# Shaping a nanobody against a Croceibacter thioredoxin family protein

The target is a thioredoxin family protein from Croceibacter. Its binding site combines a loop of acidic and hydrophobic residues with neighboring helices rich in charged side chains.

Target sequence: MKSIFLLVFMLSSVLIQAQQDDVWLTDYNEAQKIAREKKLPLFMYFTGSDWCKPCIKLKEDYFETSEFLNKTNDFVLLMVDRPYRLDIISEVQMEKNKALIKKYNKENTFPLMLLLDYKGKVLKDISGYSGDPRYYRAFINENS

Starting nanobody: EVQLVESGGGLVQAGGSLRLSCVASGITVETASLAWYRQPPGNERDWVATIIGSRIYYADSVKGRFTVSRDNAKNTLYLQMNSLEPEDTATYYCWDSRNNIWGQGTLVTVSS

The two are predicted to dock like this:
């Protein structure tokens, strides 16, 4: 039983990474193409998965909830992760993400979420997380 | 090492059907973010469909005619193409966006 639990915990760590990937696209050009074709808003989320404590808390408090996950058909999601460790995302993914940070997150604010219209125009943003998910919930609900 | 190998292309008359396969190694198709793109002769690659988790997105030009599915036991992604039109003529590619790996492509020619 404990050995099965430890195996499930290790698989849960992998599944958490894969589950995050299940709703979050990681390529900007693909995300923008989908948003344009479907005429959906695009939310671009800048995070530091292995160091940004407010980012990690926001993920647990909102982005992993059924409330959020059930709404993900109404918009396109792009994850821009900038971990400190080199084994969290591929080198190719890190290069893509650094380019997006340079273009869209020049002040290096984490967390940062941008709302883009389906034509790629940045309309609104929300940054920081105080531990109250109501503001991110409102940002998603009012703009999707 | 991630590899994607497409197959199933060929010559088909307008209104016909084909099923393309993308056999993956080095990744697990069940959990991957994969896409189908196509490159018409003399043109740029164009997006066809994306599958991520349980979600599938289709380009409007193929919606209702093309269906993406997985066979997790064979680690294979499929593109079922129905009601084919001459403008569907292209080389079709499977893409793993996270690793930026493309297959070699499979040619589909739709005759009128």
């Amino acid at each position: 039983m404990k050995s099965i639990f430890l195996l499930v915990f290790m698989l849960s760590s992998v599944l958490i990474q894969a589950q995050q990937d299940d709703v979050w696209l990681t390529d900007y050009n693909e995300a923008q193409k989908i948003a344009r074709e479907k005429k959906l808003p695009l939310f671009m989320y800048f995070t530091g998965s292995d160091w940004c404590k407010p980012c990690i808390k926001l993920k647990e408090d909102y982005f992993e909830t059924s409330e959020f996950l059930n709404k993900t058909n109404d918009f396109v999601l792009l994850m821009v992760d900038r971990p400190y460790r080199l084994d969290i995302i591929s080198e190719v993914q890190m290069e893509k993400n650094k380019a997006l940070i340079k273009k869209y997150n020049k002040e290096n604010t984490f967390p940062l979420m941008l709302l883009l219209d389906y034509k790629g125009k940045v309309l609104k943003d929300i940054s920081g997380y105080s531990g109250d998910p109501r503001y991110y919930r409102a940002f998603i609900n009012e703009n999707s | 090492e991630v590899q994607l190998v497409e197959s199933g292309g060929g010559l088909v008359q307008a209104g016909g059907s084909l099923r393309l396969s993308c056999v993956a190694s080095g990744i697990t198709v069940e959990t991957a973010s994969l896409a189908w793109y196509r490159q018409p002769p003399g043109n740029e690659r164009d997006w066809v469909a994306t599958i991520i988790g349980s979600r599938i997105y289709y380009a409007d030009s193929v919606k209702g005619r093309f269906t993406v599915s997985r066979d997790n036991a064979k680690n294979t992604l499929y593109l079922q193409m129905n009601s084919l039109e001459p403008e569907d003529t292209a080389t079709y590619y499977c893409w793993d966006s996270r690793n930026n790996i493309w297959g070699q492509g499979t040619l589909v020619t739709v005759s009128s």

All structures and binding effects here are computed, and none has been tested experimentally. Residues are numbered sequentially along each chain, without an antibody numbering scheme.

Initially, the nanobody's CDR2 loop covers target residues Asp22 to Leu25 and Ile34, its framework meets target Lys33, Glu37 and Lys38, and CDR3 lies against target Thr26, Asp27 and Val92. Each candidate modifies the baseline, the best design so far.

## Ile52→Tyr + Gly53→Lys

What do two larger side chains do in CDR2? They are predicted to weaken binding greatly. Binder Ile52 rests against target Asp22 through Leu25, while Gly53 grazes Asp22. The candidate cannot be placed reliably, so crowding is only a possible explanation.

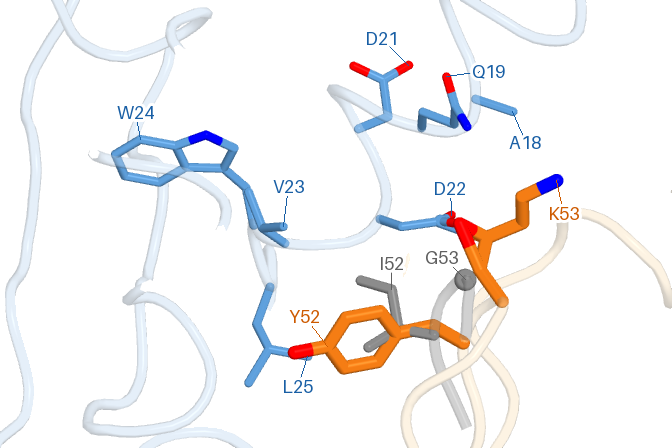
Ile52→Tyr + Gly53→Lys near target Asp21 through Leu25, with old side chains gray, new ones orange and target residues blue. Each close-up shows one of several predicted models, with close polar atoms joined by dashes; a bond that most other predictions lack is treated as absent in the text.

## Ile52→Phe + Trp95→His

How does phenylalanine in CDR2 fare alongside histidine in CDR3? Predicted affinity decreases. Phe52 keeps most of isoleucine's partners but loses target Trp24, and His95 gives up tryptophan's packing against target Asp27 and Glu30. Binder Asp46 also loses its salt bridge to target Lys33, and binder Arg98 its hydrogen bonds to Trp24 and Ser90. Either substitution could be responsible.

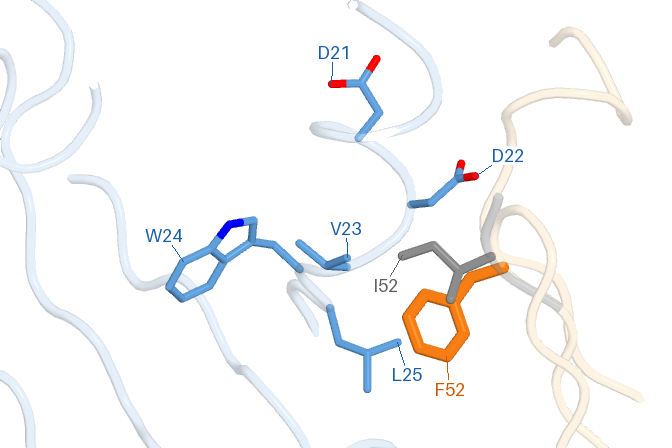
Ile52→Phe beside target Asp22, Val23, Trp24 and Leu25.

## Thr50→His + Ile52→Asn

What if CDR2 presents histidine and asparagine? This pair is predicted to diminish binding sharply. Binder Thr50 hydrogen-bonds to target Glu30 and touches Ile34, while Ile52 covers the target loop. No dependable arrangement emerges for the candidate, perhaps because both patches are disturbed.

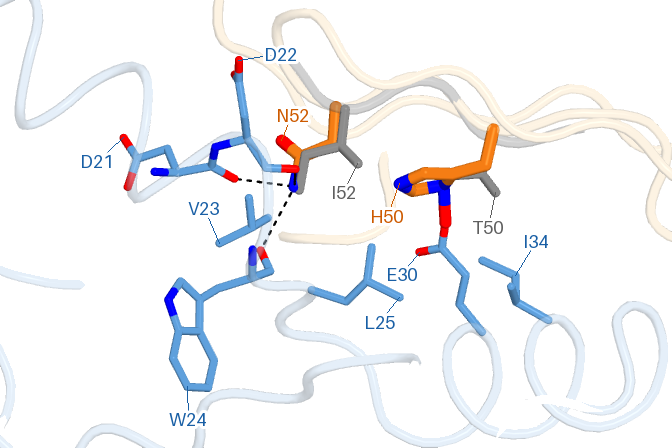
Thr50→His + Ile52→Asn near target Val23, Leu25, Glu30 and Ile34.

## Tyr57→Trp + Tyr58→Trp

What happens when adjacent tyrosines become tryptophans? The change is predicted to strengthen binding, and this candidate becomes the baseline. Trp57 preserves packing against target Ile34. Binder position 58, previously just brushing target Lys38, now hydrogen-bonds to it through the backbone, although binder Arg98 loses its bond to target Trp24. The larger rings may seat this strand differently, but neither can be credited alone.

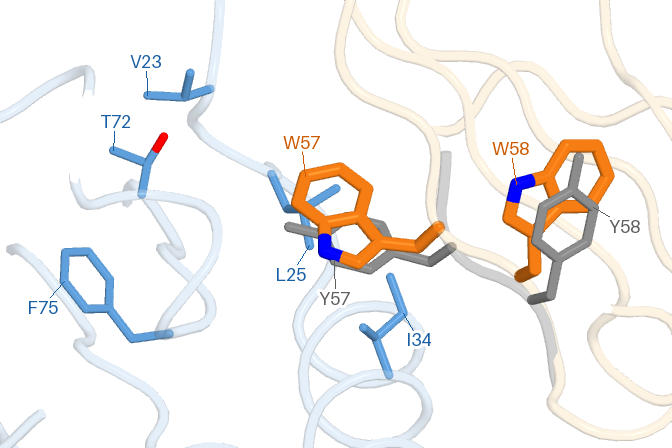
Tyr57→Trp + Tyr58→Trp with target Val23, Leu25, Ile34 and Phe75.

## Ser97→Thr + Arg98→Gly

How does CDR3 respond to threonine followed by glycine? Predicted affinity decreases steeply. In the baseline, Ser97 lightly touches target Thr26, Asp27, Glu30, Gln93 and Lys96, and Arg98's backbone hydrogen-bonds to target Ser90. The candidate's placement is uncertain; branching at 97 or added flexibility at 98 might unsettle the loop.

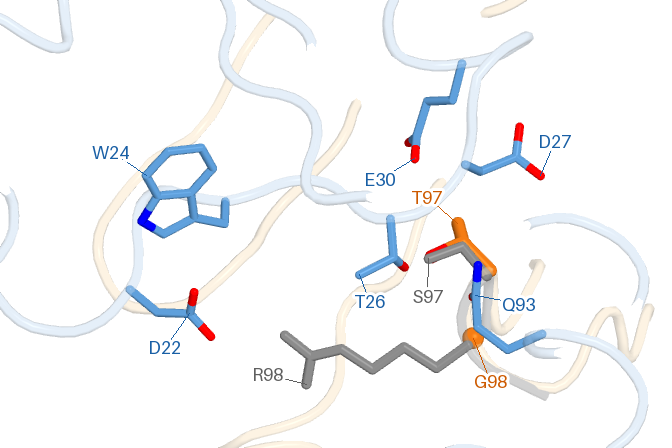
Ser97→Thr + Arg98→Gly near target Trp24, Thr26, Asp27 and Glu30.

## Arg55→Asp + Asn99→Phe

What follows from a charge reversal and a new aromatic ring? Together they are predicted to weaken binding severely, leaving no trustworthy model of the complex. Binder Arg55 leans on target Val23 in the baseline, and Asn99 skims target Ser90. Aspartate may be repelled by the acidic target loop, though phenylalanine could also contribute.

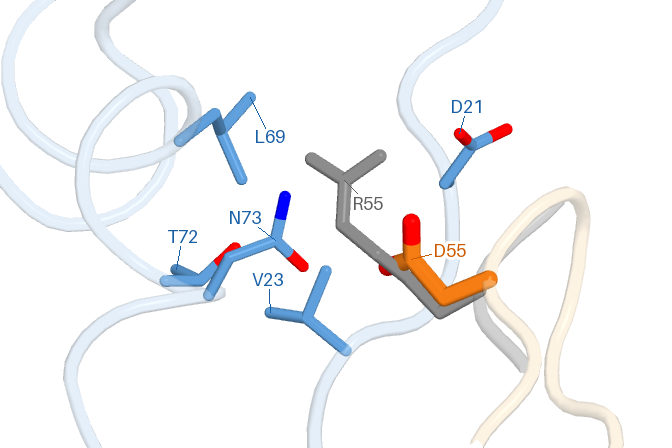
Arg55→Asp, overlaid on the baseline pose, near target Asp21, Val23 and Asn73.

## Gly53→Ser + Arg98→His

What do serine and histidine bring to these loops? Predicted affinity decreases greatly. Ser53 adds a faint touch on target Asp21 to the one on Asp22. His98 retains the backbone bond to target Ser90 and gains packing and a hydrogen bond with Thr26, while binder Asn100 loses target Val92. These contacts do not readily explain so large a decline.

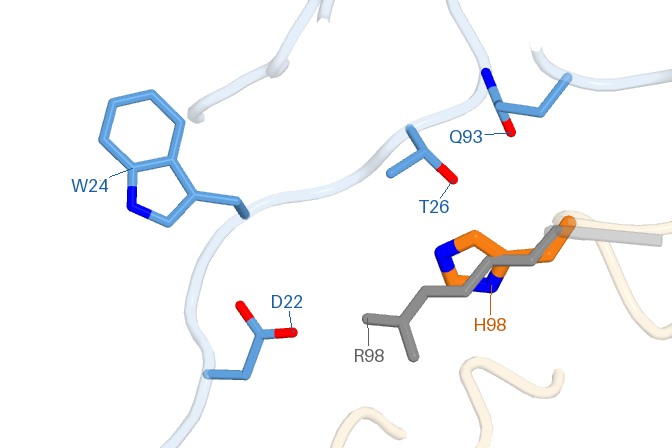
Arg98→His beside target Asp22, Trp24, Thr26 and Gln93.

## Trp57→Thr + Asn99→Asp

How does a smaller residue at 57 combine with an acid at 99? The combination is predicted to diminish binding markedly, and its contacts cannot be assigned reliably. Threonine may fail to reach target Ile34 as tryptophan does, while aspartate introduces charge where asparagine only grazes target Ser90.

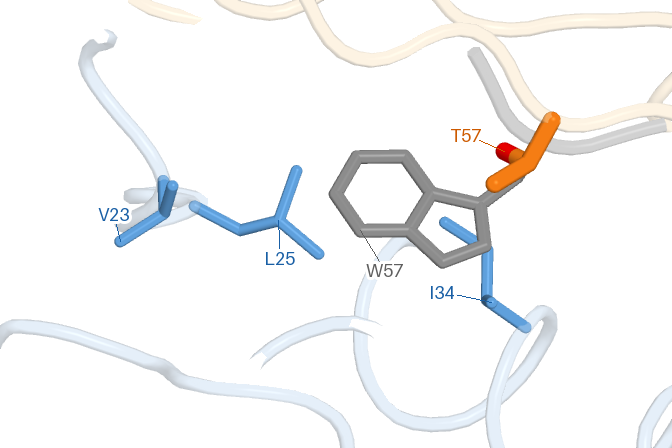
Trp57→Thr, overlaid on the baseline pose, near target Val23, Leu25 and Ile34.

## Ser97→Lys + Arg98→Asn

What if CDR3's positive charge moves one position earlier? Predicted affinity falls far below the baseline, with no convincing bound arrangement. Lysine might seem suited to target Asp27 and Glu30, but it may not fit where serine sits. Replacing Arg98 could also disturb the backbone bond to target Ser90.

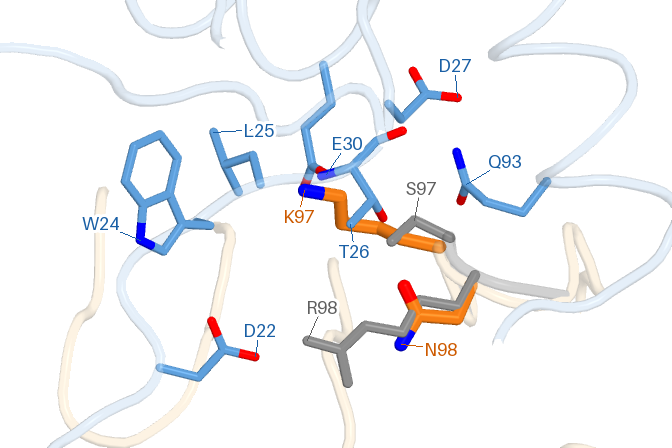
Ser97→Lys + Arg98→Asn, overlaid on the baseline pose, near target Thr26, Asp27 and Glu30.

## Trp95→Asn

What does exchanging a broad ring for a small amide do? It is predicted to weaken binding. Trp95 lies against target Asp27 and Glu30, whereas Asn95 makes no lasting contact. Binder Ser97 picks up packing with Asp27 and a hydrogen bond to Glu30, apparently too little to replace the ring's surface.

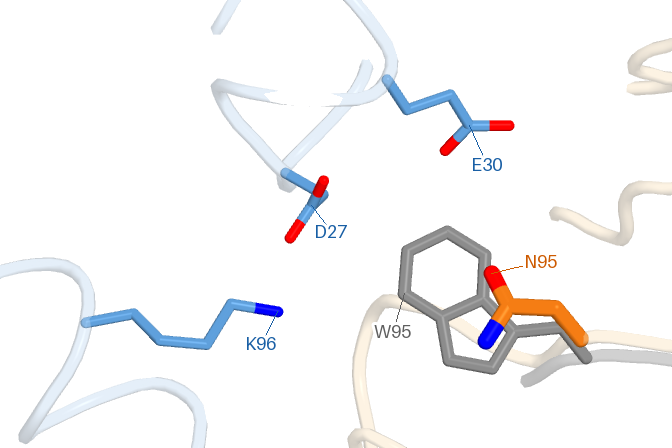
Trp95→Asn beside target Asp27, Glu30 and Lys96.

## Trp57→Tyr + Ser97→Gln

How does restoring tyrosine play out with glutamine at 97? Predicted affinity decreases sharply, and the new interface is unresolved. Both tyrosine and tryptophan contact target Ile34 in earlier designs, so suspicion falls on glutamine crowding target Thr26 and Asp27, although this pair does not isolate it.

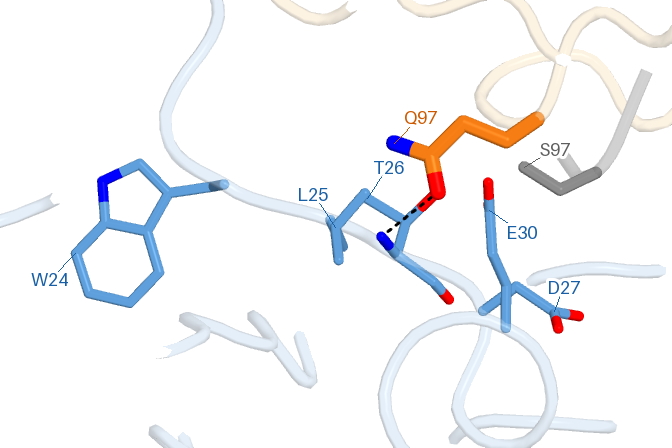
Ser97→Gln near target Thr26, Asp27 and Glu30.

## Arg55→Leu + Trp57→Phe

What happens with two purely hydrophobic side chains in CDR2? They are predicted to diminish binding greatly. The baseline residues contact target Val23 and Ile34 respectively, but the candidate has no reliable placement. Although those partners are nonpolar, arginine's polar tip or tryptophan's breadth may matter.

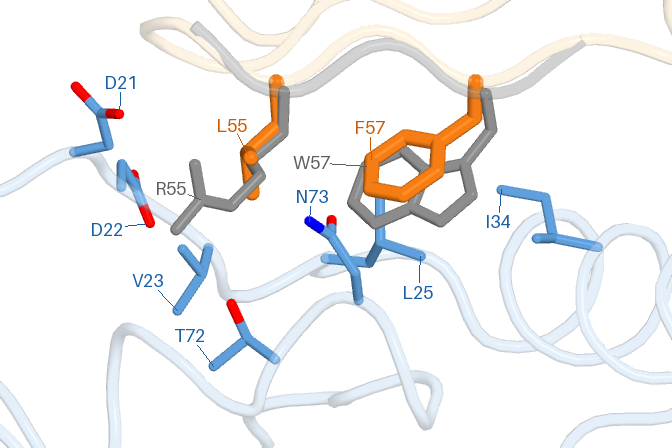
Arg55→Leu + Trp57→Phe, overlaid on the baseline pose, near target Val23, Ile34 and Asn73.

## Ile52→Thr

How does a smaller, hydroxyl-bearing residue fare at 52? It is predicted to boost binding and is carried into the baseline. Ile52 by now packs only against target Asp22; threonine hydrogen-bonds to that residue's backbone and nestles against Val23 and Leu25. Binder Gly53 and Ser54 gain backbone hydrogen bonds to target Asp22 and Asp21 respectively, and binder Trp57 reaches target Leu40. Threonine probably suits this loop because it offers a hydroxyl to the backbone and a methyl to the nonpolar side chains.

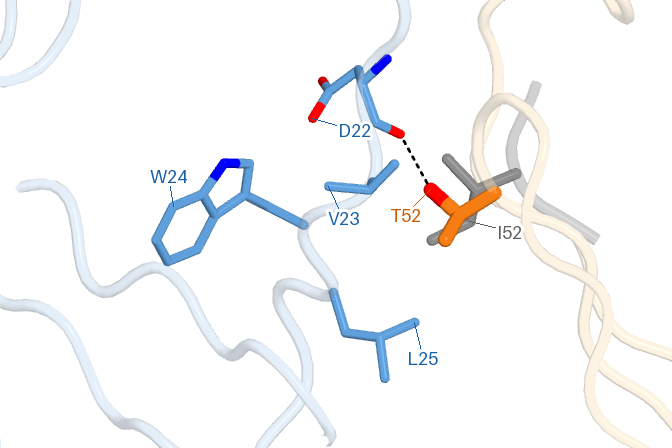
Ile52→Thr beside target Asp22, Val23, Trp24 and Leu25.

## Ser97→Asp

What is the effect of an acid at 97? This single substitution is predicted to weaken binding severely. Serine sits close to target Asp27 and Glu30, so repulsion is plausible, though the new contacts are uncertain. Limited space could also explain it, since every candidate with a larger residue here fares poorly, whatever its charge.

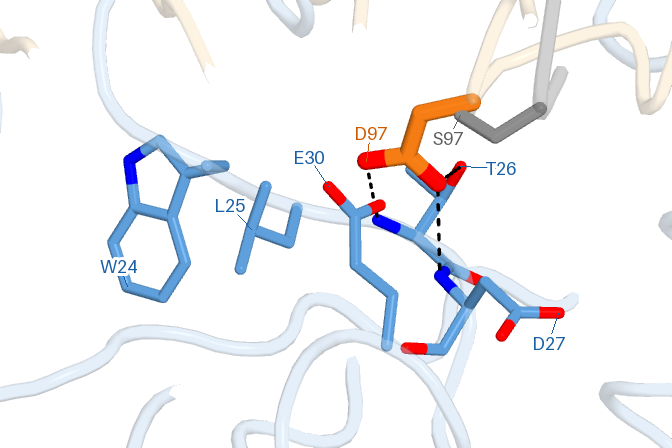
Ser97→Asp near target Thr26, Asp27 and Glu30.

## Glu30→Arg + Trp58→Tyr

What if the nanobody's own Glu30, in CDR1, reverses charge while 58 returns to tyrosine? Predicted affinity increases, and both substitutions enter the baseline. Arg30 brushes target Ala18, where glutamate had no steady partner. Tyr58 keeps the backbone bond to target Lys38, while binder Trp57 loses a contact with target Asn73. These small shifts leave the gain unexplained.

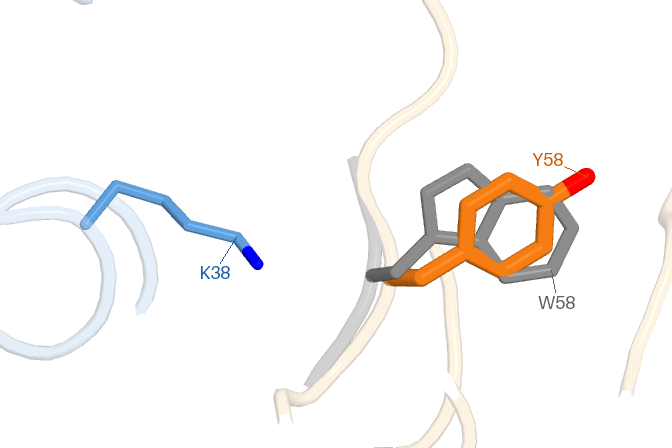
Trp58→Tyr beside target Lys38.

## Arg30→Gly

What happens when that arginine's side chain is removed? Predicted affinity is essentially unchanged, and the baseline keeps Arg30. Glycine loses the light touch on target Ala18, which therefore seems dispensable. The preceding gain may instead reflect removing glutamate or restoring Tyr58.

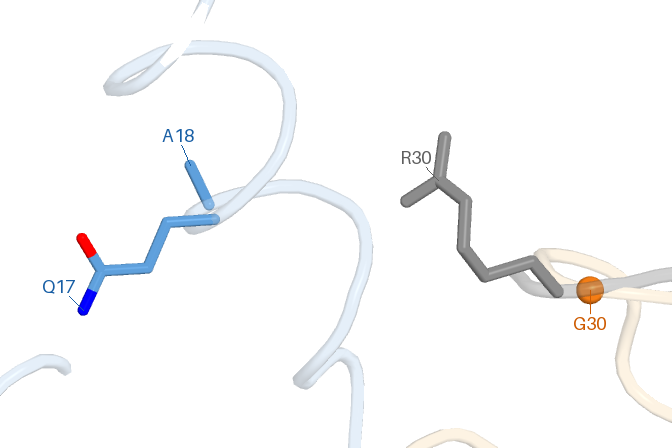
Arg30→Gly near target Gln17 and Ala18.

## What this target wants from a binder

The best design carries Glu30→Arg + Ile52→Thr + Tyr57→Trp. Its interface is modeled with confidence, and its predicted affinity is far above that of the starting nanobody.

Final sequence: EVQLVESGGGLVQAGGSLRLSCVASGITVRTASLAWYRQPPGNERDWVATITGSRIWYADSVKGRFTVSRDNAKNTLYLQMNSLEPEDTATYYCWDSRNNIWGQGTLVTVSS

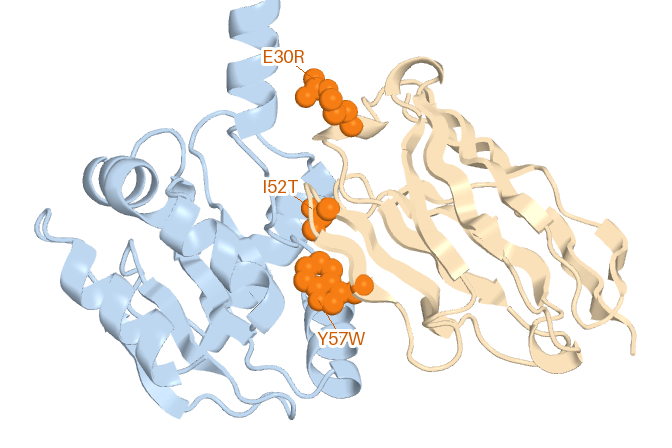
The final complex, with the target pale blue, the binder pale orange and side chains that differ from the start as orange spheres.

In CDR2, the predictions favor small residues that hydrogen-bond to the target: Thr50 to Glu30, Thr52 and Gly53 to Asp22, and Ser54 to Asp21. Beside them, the long, polar Arg55 reaches target Leu69, Thr72 and Asn73, the broad Trp57 covers target Ile34, and the backbone at 58 bonds to target Lys38 with either ring tried.

In CDR3, they favor a large aromatic at 95 against target Asp27 and Glu30, a small serine at 97, and arginine at 98, which forms a salt bridge with target Asp22 in the final model. The unaltered framework adds Trp47 packing and salt bridges from Asp46 and Asp60 to target Lys33 and Lys38.

The predictions argue against shrinking Trp95 or placing an acid at 97. Aromatics at 52, other large residues at 97, and replacing Gly53, Arg55 or Arg98 also look unfavorable, though that evidence comes only from paired substitutions.